Engineer: The target is a winged helix-turn-helix domain-containing protein from Nocardioides: MIEVQDVRLDPETRRTWRGTEEVVLSRKEFDLVRALMERAGDIVSRDELMRDVWGTTFWTSSKTIDVHLGWVRRKLGDDSRHPRLITTIRGRGLRFETEDRTG

The starting nanobody, numbered sequentially, is: EVQLQASGGGLVQPGGSLRLSCAASGIIVSKVYMSWYRQAPGKQREVVATITSDGRLYYQDSVEGRFTISRDMAKNTVYLQMNSLKPEDTAVYFCNAKVLSRRLPSYWGQGTQVTVSS

Predicted starting complex, target first:
């Protein structure tokens, strides 16, 4: 069981929760969230995520990450304009935040 | 009390190799997330390699293929094998342990200096 903020992942069962509510993620959505949470607080580049989640970049593009990120944000209830969970760091990559920053 | 002791830094020529060691006590390296970070002068600290509790490996793009993180369960020690070293690898290297729980406890060792210069 992995937990950062109020998000919990179980890698063995591939189940996900936001607070008390279970959230159903696709296989790649789960892998994306896991890859970010296992490096919570650190910036993970889009190239690193393509390697870690998709294993290859030959048939996929960085747009694939952005589409999945949009779906993940919606399912986890994260606001892309004022994200509390996953922040885009322009020119660098993505970061799963270790603290909820309201403001 | 958790203690992490990093060692193995030094001065090396470009293309050379070094092996860093992080001896842990107060935690079991296979039950936490172990990482190596580095901080160059005037730069922010950045993660270069991670080994998860279940043994999955993550690497920063700039070190992929050159650095290898590993652990020795019997010695409760994590290693960073650094090959094909470049001047841009010059930094203080830190060992880190994290527990992925709601409070996200994190423990840092003292740094060990790596200098790559001819």
């Amino acid at each position: 069981m992995i937990e950062v903020q109020d998000v919990r992942l179980d890698p063995e069962t591939r189940r996900t929760w936001r607070g008390t509510e279970e959230v159903v993620l696709s296989r790649k959505e789960f892998d994306l969230v896991r890859a970010l949470m296992e490096r919570a607080g650190d910036i993970v580049s889009r190239d690193e995520l393509m390697r870690d989640v998709w294993g290859t970049t030959f048939w996929t593009s960085s747009k694939t990450i952005d589409v999945h990120l949009g779906w993940v944000r919606r399912k986890l209830g994260d606001d892309s304009r004022h994200p509390r969970l996953i922040t885009t760091i322009r020119g660098r990559g993505l970061r799963f935040e270790t603290e909820d920053r309201t403001g | 009390e958790v203690q992490l002791q990093a060692s193995g830094g030094g001065l090396v020529q470009p293309g050379g190799s070094l092996r860093l060691s992080c001896a842990a006590s107060g935690i079991i390296v296979s039950k936490v997330y172990m990482s190596w970070y580095r901080q160059a002068p005037g730069k922010q600290r950045e993660v270069v390699a991670t080994i998860t509790s279940d043994g999955r490996l993550y690497y920063q793009d700039s070190v992929e293929g050159r650095f290898t993180i590993s652990r020795d369960m019997a010695k409760n020690t994590v290693y960073l094998q650094m090959n094909s070293l470049k001047p841009e690898d010059t930094a203080v290297y830190f060992c880190n342990a994290k527990v992925l729980s709601r409070r996200l406890p994190s423990y840092w060792g003292q740094g060990t200096q790596v200098t790559v210069s001819s």

Analyst: All structures and binding effects here are computed, not measured.

Engineer: Is the binder swap R103K expected to enhance or reduce affinity?

Analyst: Expected to do neither. Both residues are positive, and neither makes steady contact with the target from this CDR3 position. The starting design stays the parent, our best so far.

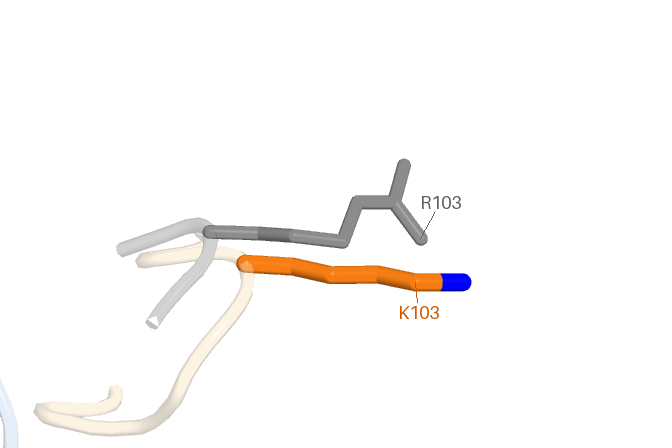
R103K, with no target residue close enough to draw; close-ups show old side chains gray, new ones orange and target residues blue. The close-ups each come from a single predicted structure, whose polar contacts are dashed; some don't hold up in repeat predictions, and the text doesn't count them.

Engineer: What does S53P/V99I/S101G do to the strength of the complex?

Analyst: It is predicted to weaken it, so the parent stays. Binder positions 53 and 99 make no steady contact before or after. In CDR3, G101 gains a backbone hydrogen bond to target E3, but L100 loses its own. That trade doesn't clearly explain the decline.

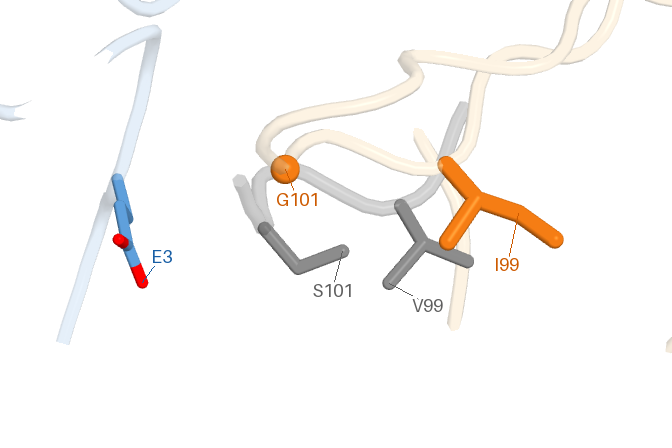
S101G and V99I, with target E3.

Engineer: Does R56H/L100W/R102K favour or disfavour binding?

Analyst: It strongly disfavours predicted binding, leaving no reliable placement on the target. In the parent, CDR2's R56 forms a salt bridge with target E38, L100 rests against target I2 and E38, and R102 grazes target E3. Histidine, shorter and mostly neutral, may fail to replace that bridge.

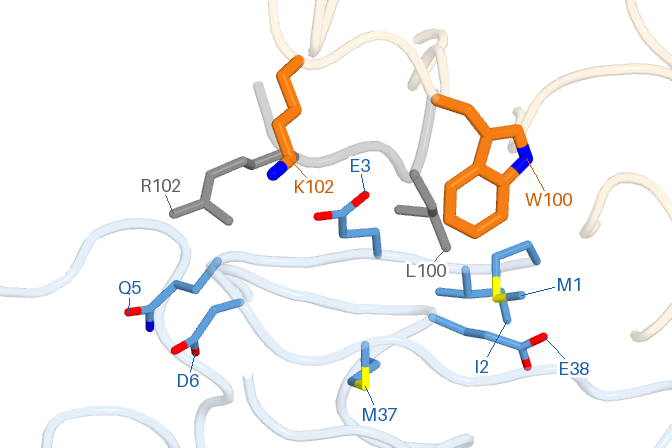
L100W and R102K overlaid on the parent's pose, with target I2, E3, Q5 and E38.

Engineer: True or false: Y33L/T50I/L100V would cost some binding.

Analyst: True, with a large predicted loss and an uncertain pose. CDR1's Y33 hydrogen-bonds to target E38, which leucine's side chain cannot do. The step also shortens L100 and removes the hydroxyl of T50, near target R39, so the blame can't be assigned.

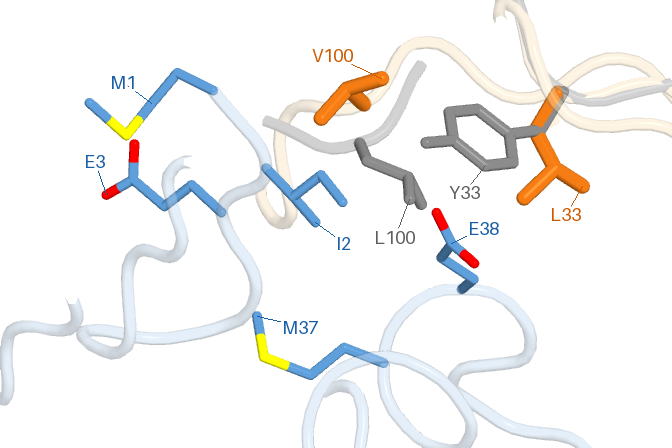
L100V and Y33L overlaid on the parent's pose, with target I2, E3 and E38.

Engineer: Does T52R/D54Q/Y58L leave binding unchanged?

Analyst: No, predicted binding falls sharply, and no dependable complex emerges. All three sit in CDR2. Glutamine gives up D54's salt bridge to target R34. Leucine lacks the hydroxyl that bonds Y58 to target E38, and the ring that lies against target E38, R39 and D52. Arginine may also crowd the spot where T52 skims E38.

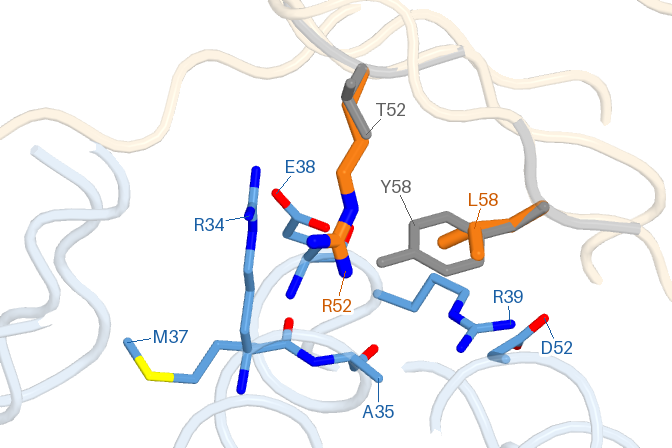
Y58L and T52R overlaid on the parent's pose, with target R34, E38, R39 and D52.

Engineer: Would Y33S/L100I/L104P strengthen the binder's grip?

Analyst: No, the modelled grip is far weaker and the pose unreliable. Serine is probably too short to reach target E38 as Y33 does. Isoleucine reshapes the side chain meeting target I2, and proline may distort CDR3 where L104 leans on target T98.

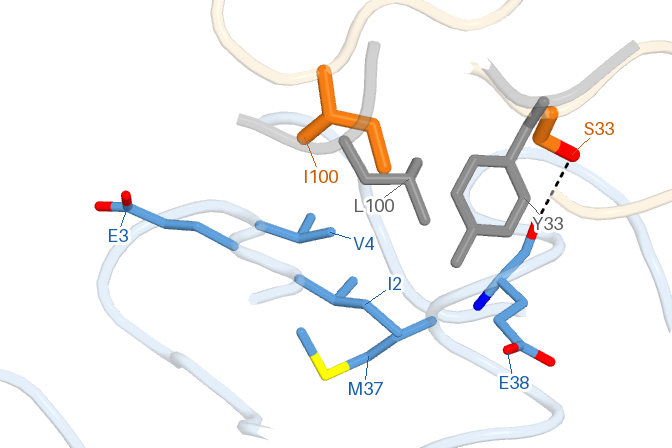
L100I and Y33S, with target I2, E3, V4 and E38.

Engineer: Is T50M/R56W/Y58L expected to enhance or reduce affinity?

Analyst: Expected to reduce it greatly, with no trustworthy pose. The binder gives up both R56's charge and Y58's hydroxyl, partners of target E38, while methionine adds bulk near target R39. Greasy replacements plausibly suit this charged helix poorly.

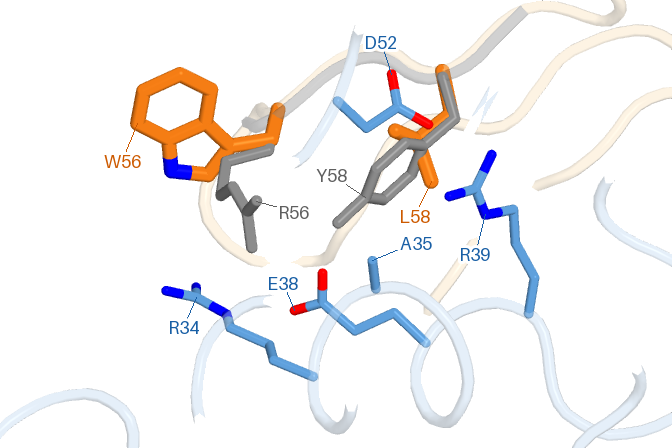
Y58L and R56W overlaid on the parent's pose, with target R34, E38, R39 and D52.

Engineer: What does K31T/S101G/L104V do to the complex?

Analyst: It strengthens it in the prediction and becomes the parent. CDR1's position 31 makes no steady contact either way, and V104 keeps the contact with target T98. Where S101 only brushed target E3, G101 forms backbone hydrogen bonds with E3 and Q5, perhaps helped by glycine's flexibility.

Binder Q44 gains a hydrogen bond to target R92, K98 a salt bridge to target D42, and T52 a closer fit against target E38. Binder L100 leaves target I2 and E3 for V4, and D61 loses its bond to target S45. S101G also appeared in a losing step, so it can't take sole credit.

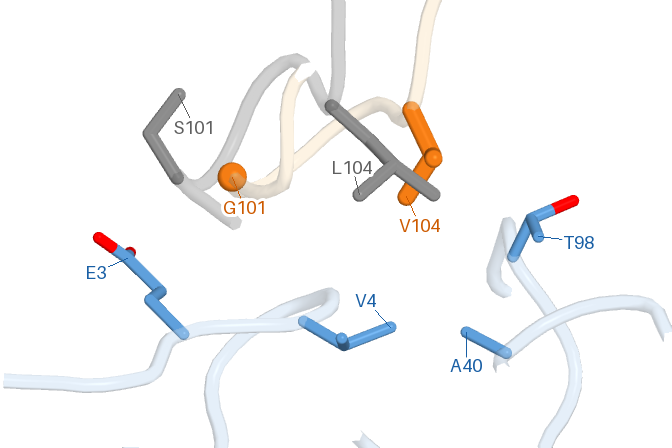
L104V and S101G, with target E3, V4 and T98.

Engineer: Does D54R/L100I/V104M favour or disfavour binding?

Analyst: It heavily disfavours predicted binding, and the placement is doubtful. Reversing binder D54's charge would turn its attraction to target R34 into repulsion. The other swaps reshape the side chains touching target V4 and T98, and may contribute.

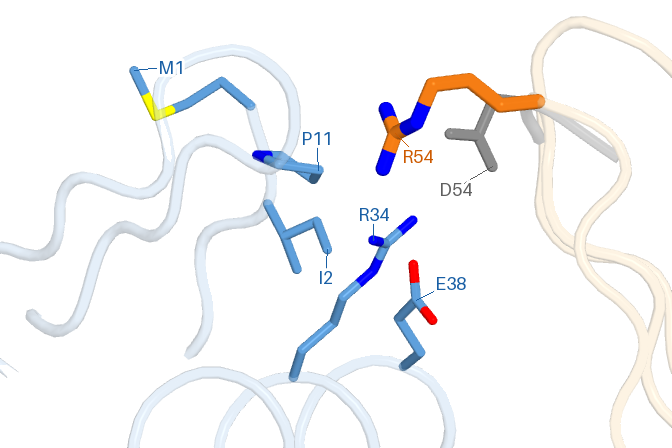
D54R, with target R34 and E38.

Engineer: True or false: S53P/V99I/R103K would cost some binding.

Analyst: False; it gains predicted binding and becomes the parent. Binder positions 53 and 99 still make no steady contact. R103 had acquired a salt bridge to target E99, whereas K103 merely grazes target T98, so the contacts don't explain the gain. All three swaps appeared earlier without benefit, which suggests that context matters.

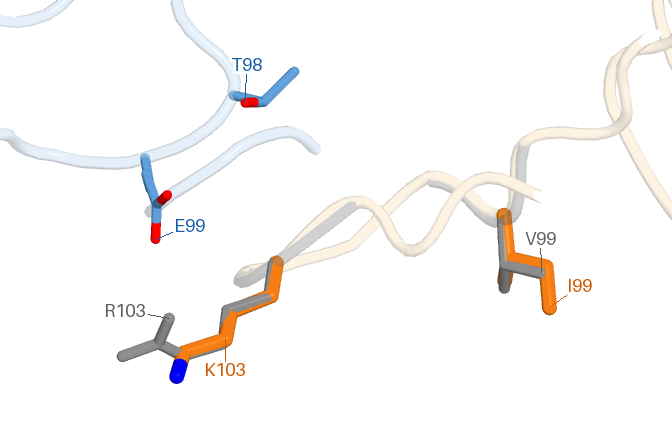
R103K and V99I, with target T98 and E99.

Engineer: Does T50V/D54N/G101A leave binding unchanged?

Analyst: No, computed binding drops steeply, without a credible pose. These swaps look modest, but asparagine removes the charge pairing with target R34, and valine removes a hydroxyl near target E38 and R39. Alanine may restrict the backbone that bonds to target E3 and Q5.

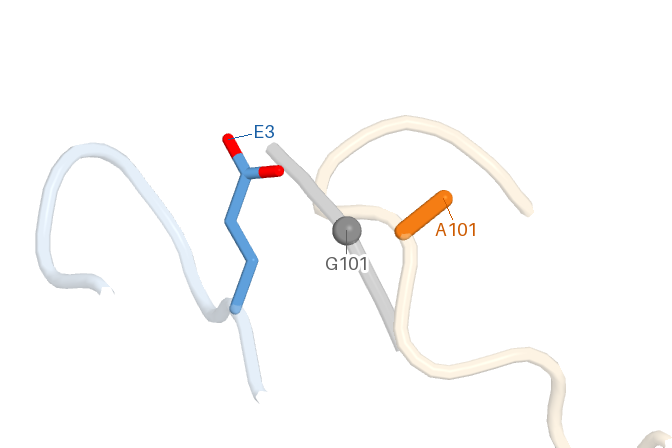
G101A overlaid on the parent's pose, with target E3.

Engineer: Would D54E/Y58L/V104G strengthen the grip?

Analyst: No, it is predicted to weaken it severely, leaving the pose unresolved. Glutamate keeps the charge facing target R34, though with longer reach. Binder Y58, which now also touches target A35, loses its ring and hydroxyl, and glycine leaves no side chain for target T98.

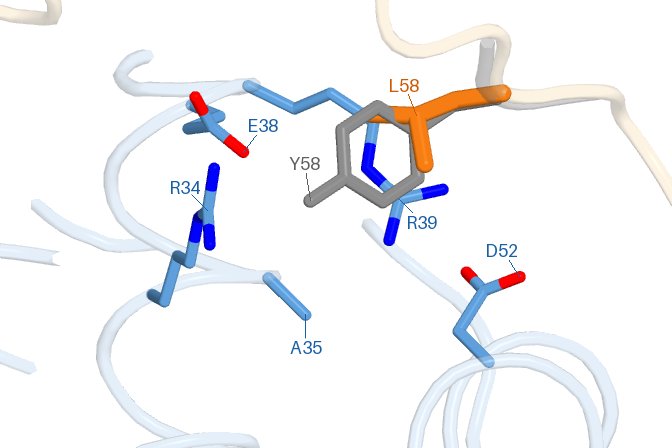
Y58L overlaid on the parent's pose, with target A35, E38, R39 and D52.

Engineer: Is Y58L/L100Y/G101S expected to enhance or reduce affinity?

Analyst: Expected to reduce it greatly. Binder L58 holds only target R39, losing A35, E38 and D52, and T52 also slips off E38. S101 keeps the backbone bond to target E3 but not Q5. Y100 spreads across target I2, V4, E38 and A40, and binder V47 and T50 pick up R39. These additions apparently don't make up for the losses.

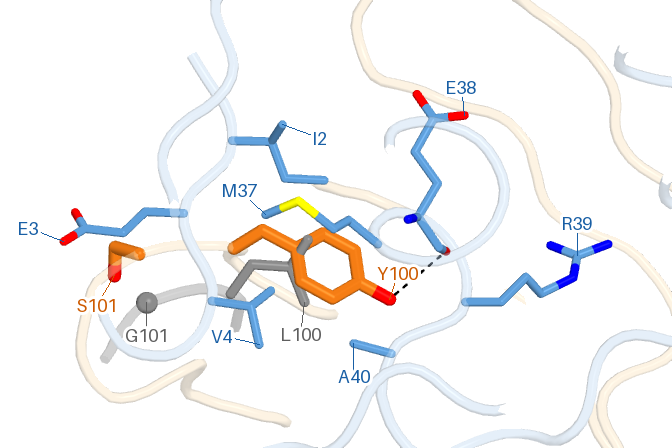
L100Y and G101S, with target I2, E3, V4, E38 and A40.

Engineer: What does Y33W/Y58D/K98R do to the complex?

Analyst: It weakens the modelled complex drastically, and the pose is uncertain. Both tyrosines that bond to target E38 go, and aspartate would put negative charge near target E38 and D52. Arginine keeps binder K98's charge but may fit differently against target D42 and the backbone of A40.

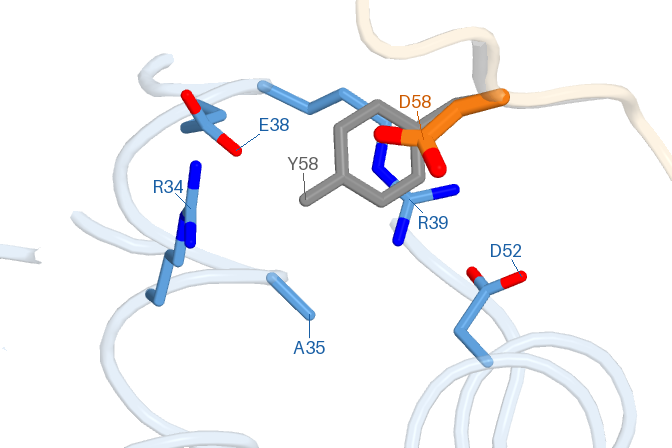
Y58D overlaid on the parent's pose, with target E38, R39 and D52.

Engineer: Does L100Y/R102T/V104W favour or disfavour binding?

Analyst: It strongly disfavours predicted binding. Y100 moves from target V4 to I2, and W104 leaves target T98 for I2 and V4. T102 loses R102's backbone bond to target Q5. Binder D61 regains target S45, but K98 loses target A40 and D42, and T52 loses E38. The bulky rings may be displacing CDR3.

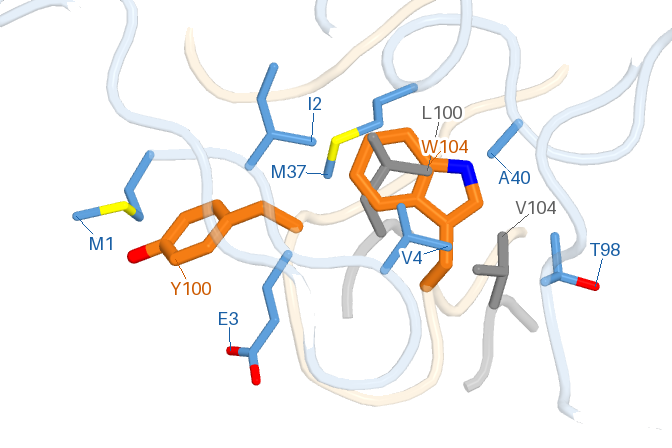
L100Y and V104W, with target I2, V4, A40 and T98.

Engineer: True or false: V104A would cost some binding.

Analyst: True, the predicted loss is large, and here one swap is responsible. Alanine still touches target T98, so the contacts alone don't explain it. Valine's extra carbons may fill that space better or support the loop.

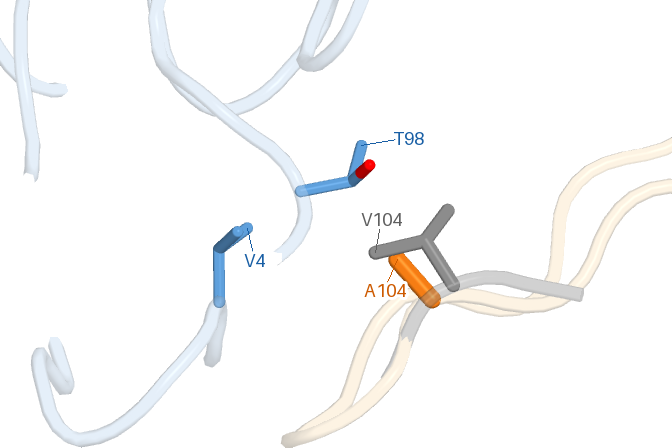
V104A, with target V4 and T98.

Engineer: Does P105E leave binding unchanged?

Analyst: No, predicted binding goes up, and the swap is kept. Neither residue at this CDR3 position makes steady target contact. Releasing proline's backbone constraint or adding negative charge might help indirectly, but that is conjecture.

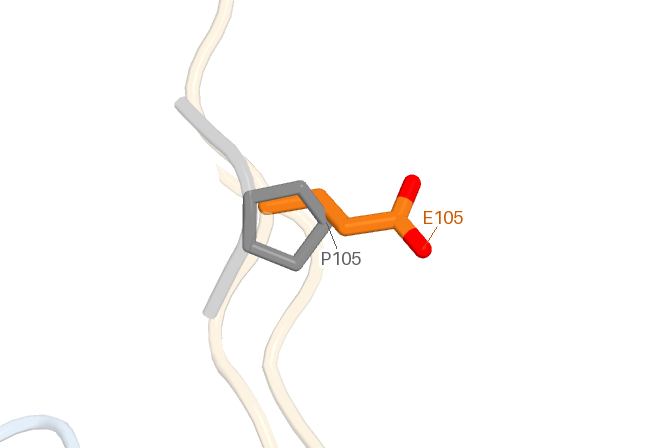
P105E, with no target residue close enough to draw.

Engineer: Which design comes out best overall?

Analyst: That last one, carrying K31T/S53P/V99I/S101G/R103K/L104V/P105E. It is predicted to bind far better than the start, with a confidently modelled interface.

Its sequence is: EVQLQASGGGLVQPGGSLRLSCAASGIIVSTVYMSWYRQAPGKQREVVATITPDGRLYYQDSVEGRFTISRDMAKNTVYLQMNSLKPEDTAVYFCNAKILGRKVESYWGQGTQVTVSS

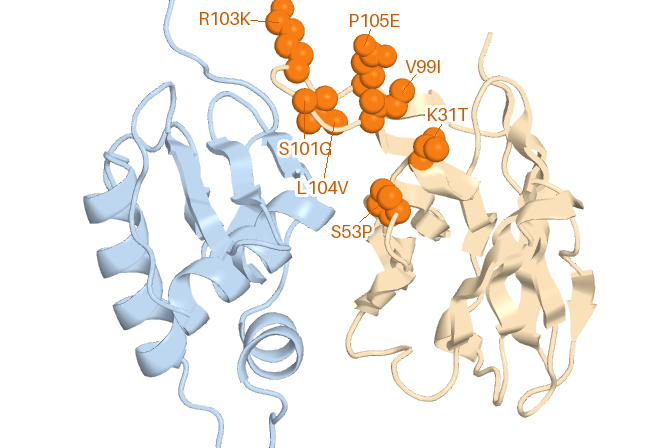
The final complex, with the target pale blue, the binder pale orange and side chains that differ from the start as orange spheres.

Engineer: What does this target want from a binder?

Analyst: The predictions favour polar and charged partners for its helices. Target E38 takes hydrogen bonds from binder tyrosines 33 and 58 and a salt bridge from R56, while target R34 pairs with the acidic D54. Target D42 takes Y37's hydroxyl and K98's positive charge. Framework D61 pairs with target R51, and Q44 bonds to target R92.

In CDR3, they favour glycine at 101, with backbone bonds from 101 and 102 to the target's E3–Q5 stretch. Moderate aliphatic side chains flank it: L100 against target V4, and V104 against target T98. Glutamate is preferred to proline at 105.

They argue against shrinking V104, putting large rings at 100 or 104, or replacing Y33, D54, R56 or Y58. Only the V104 warning rests on an isolated swap; the others come from combined changes.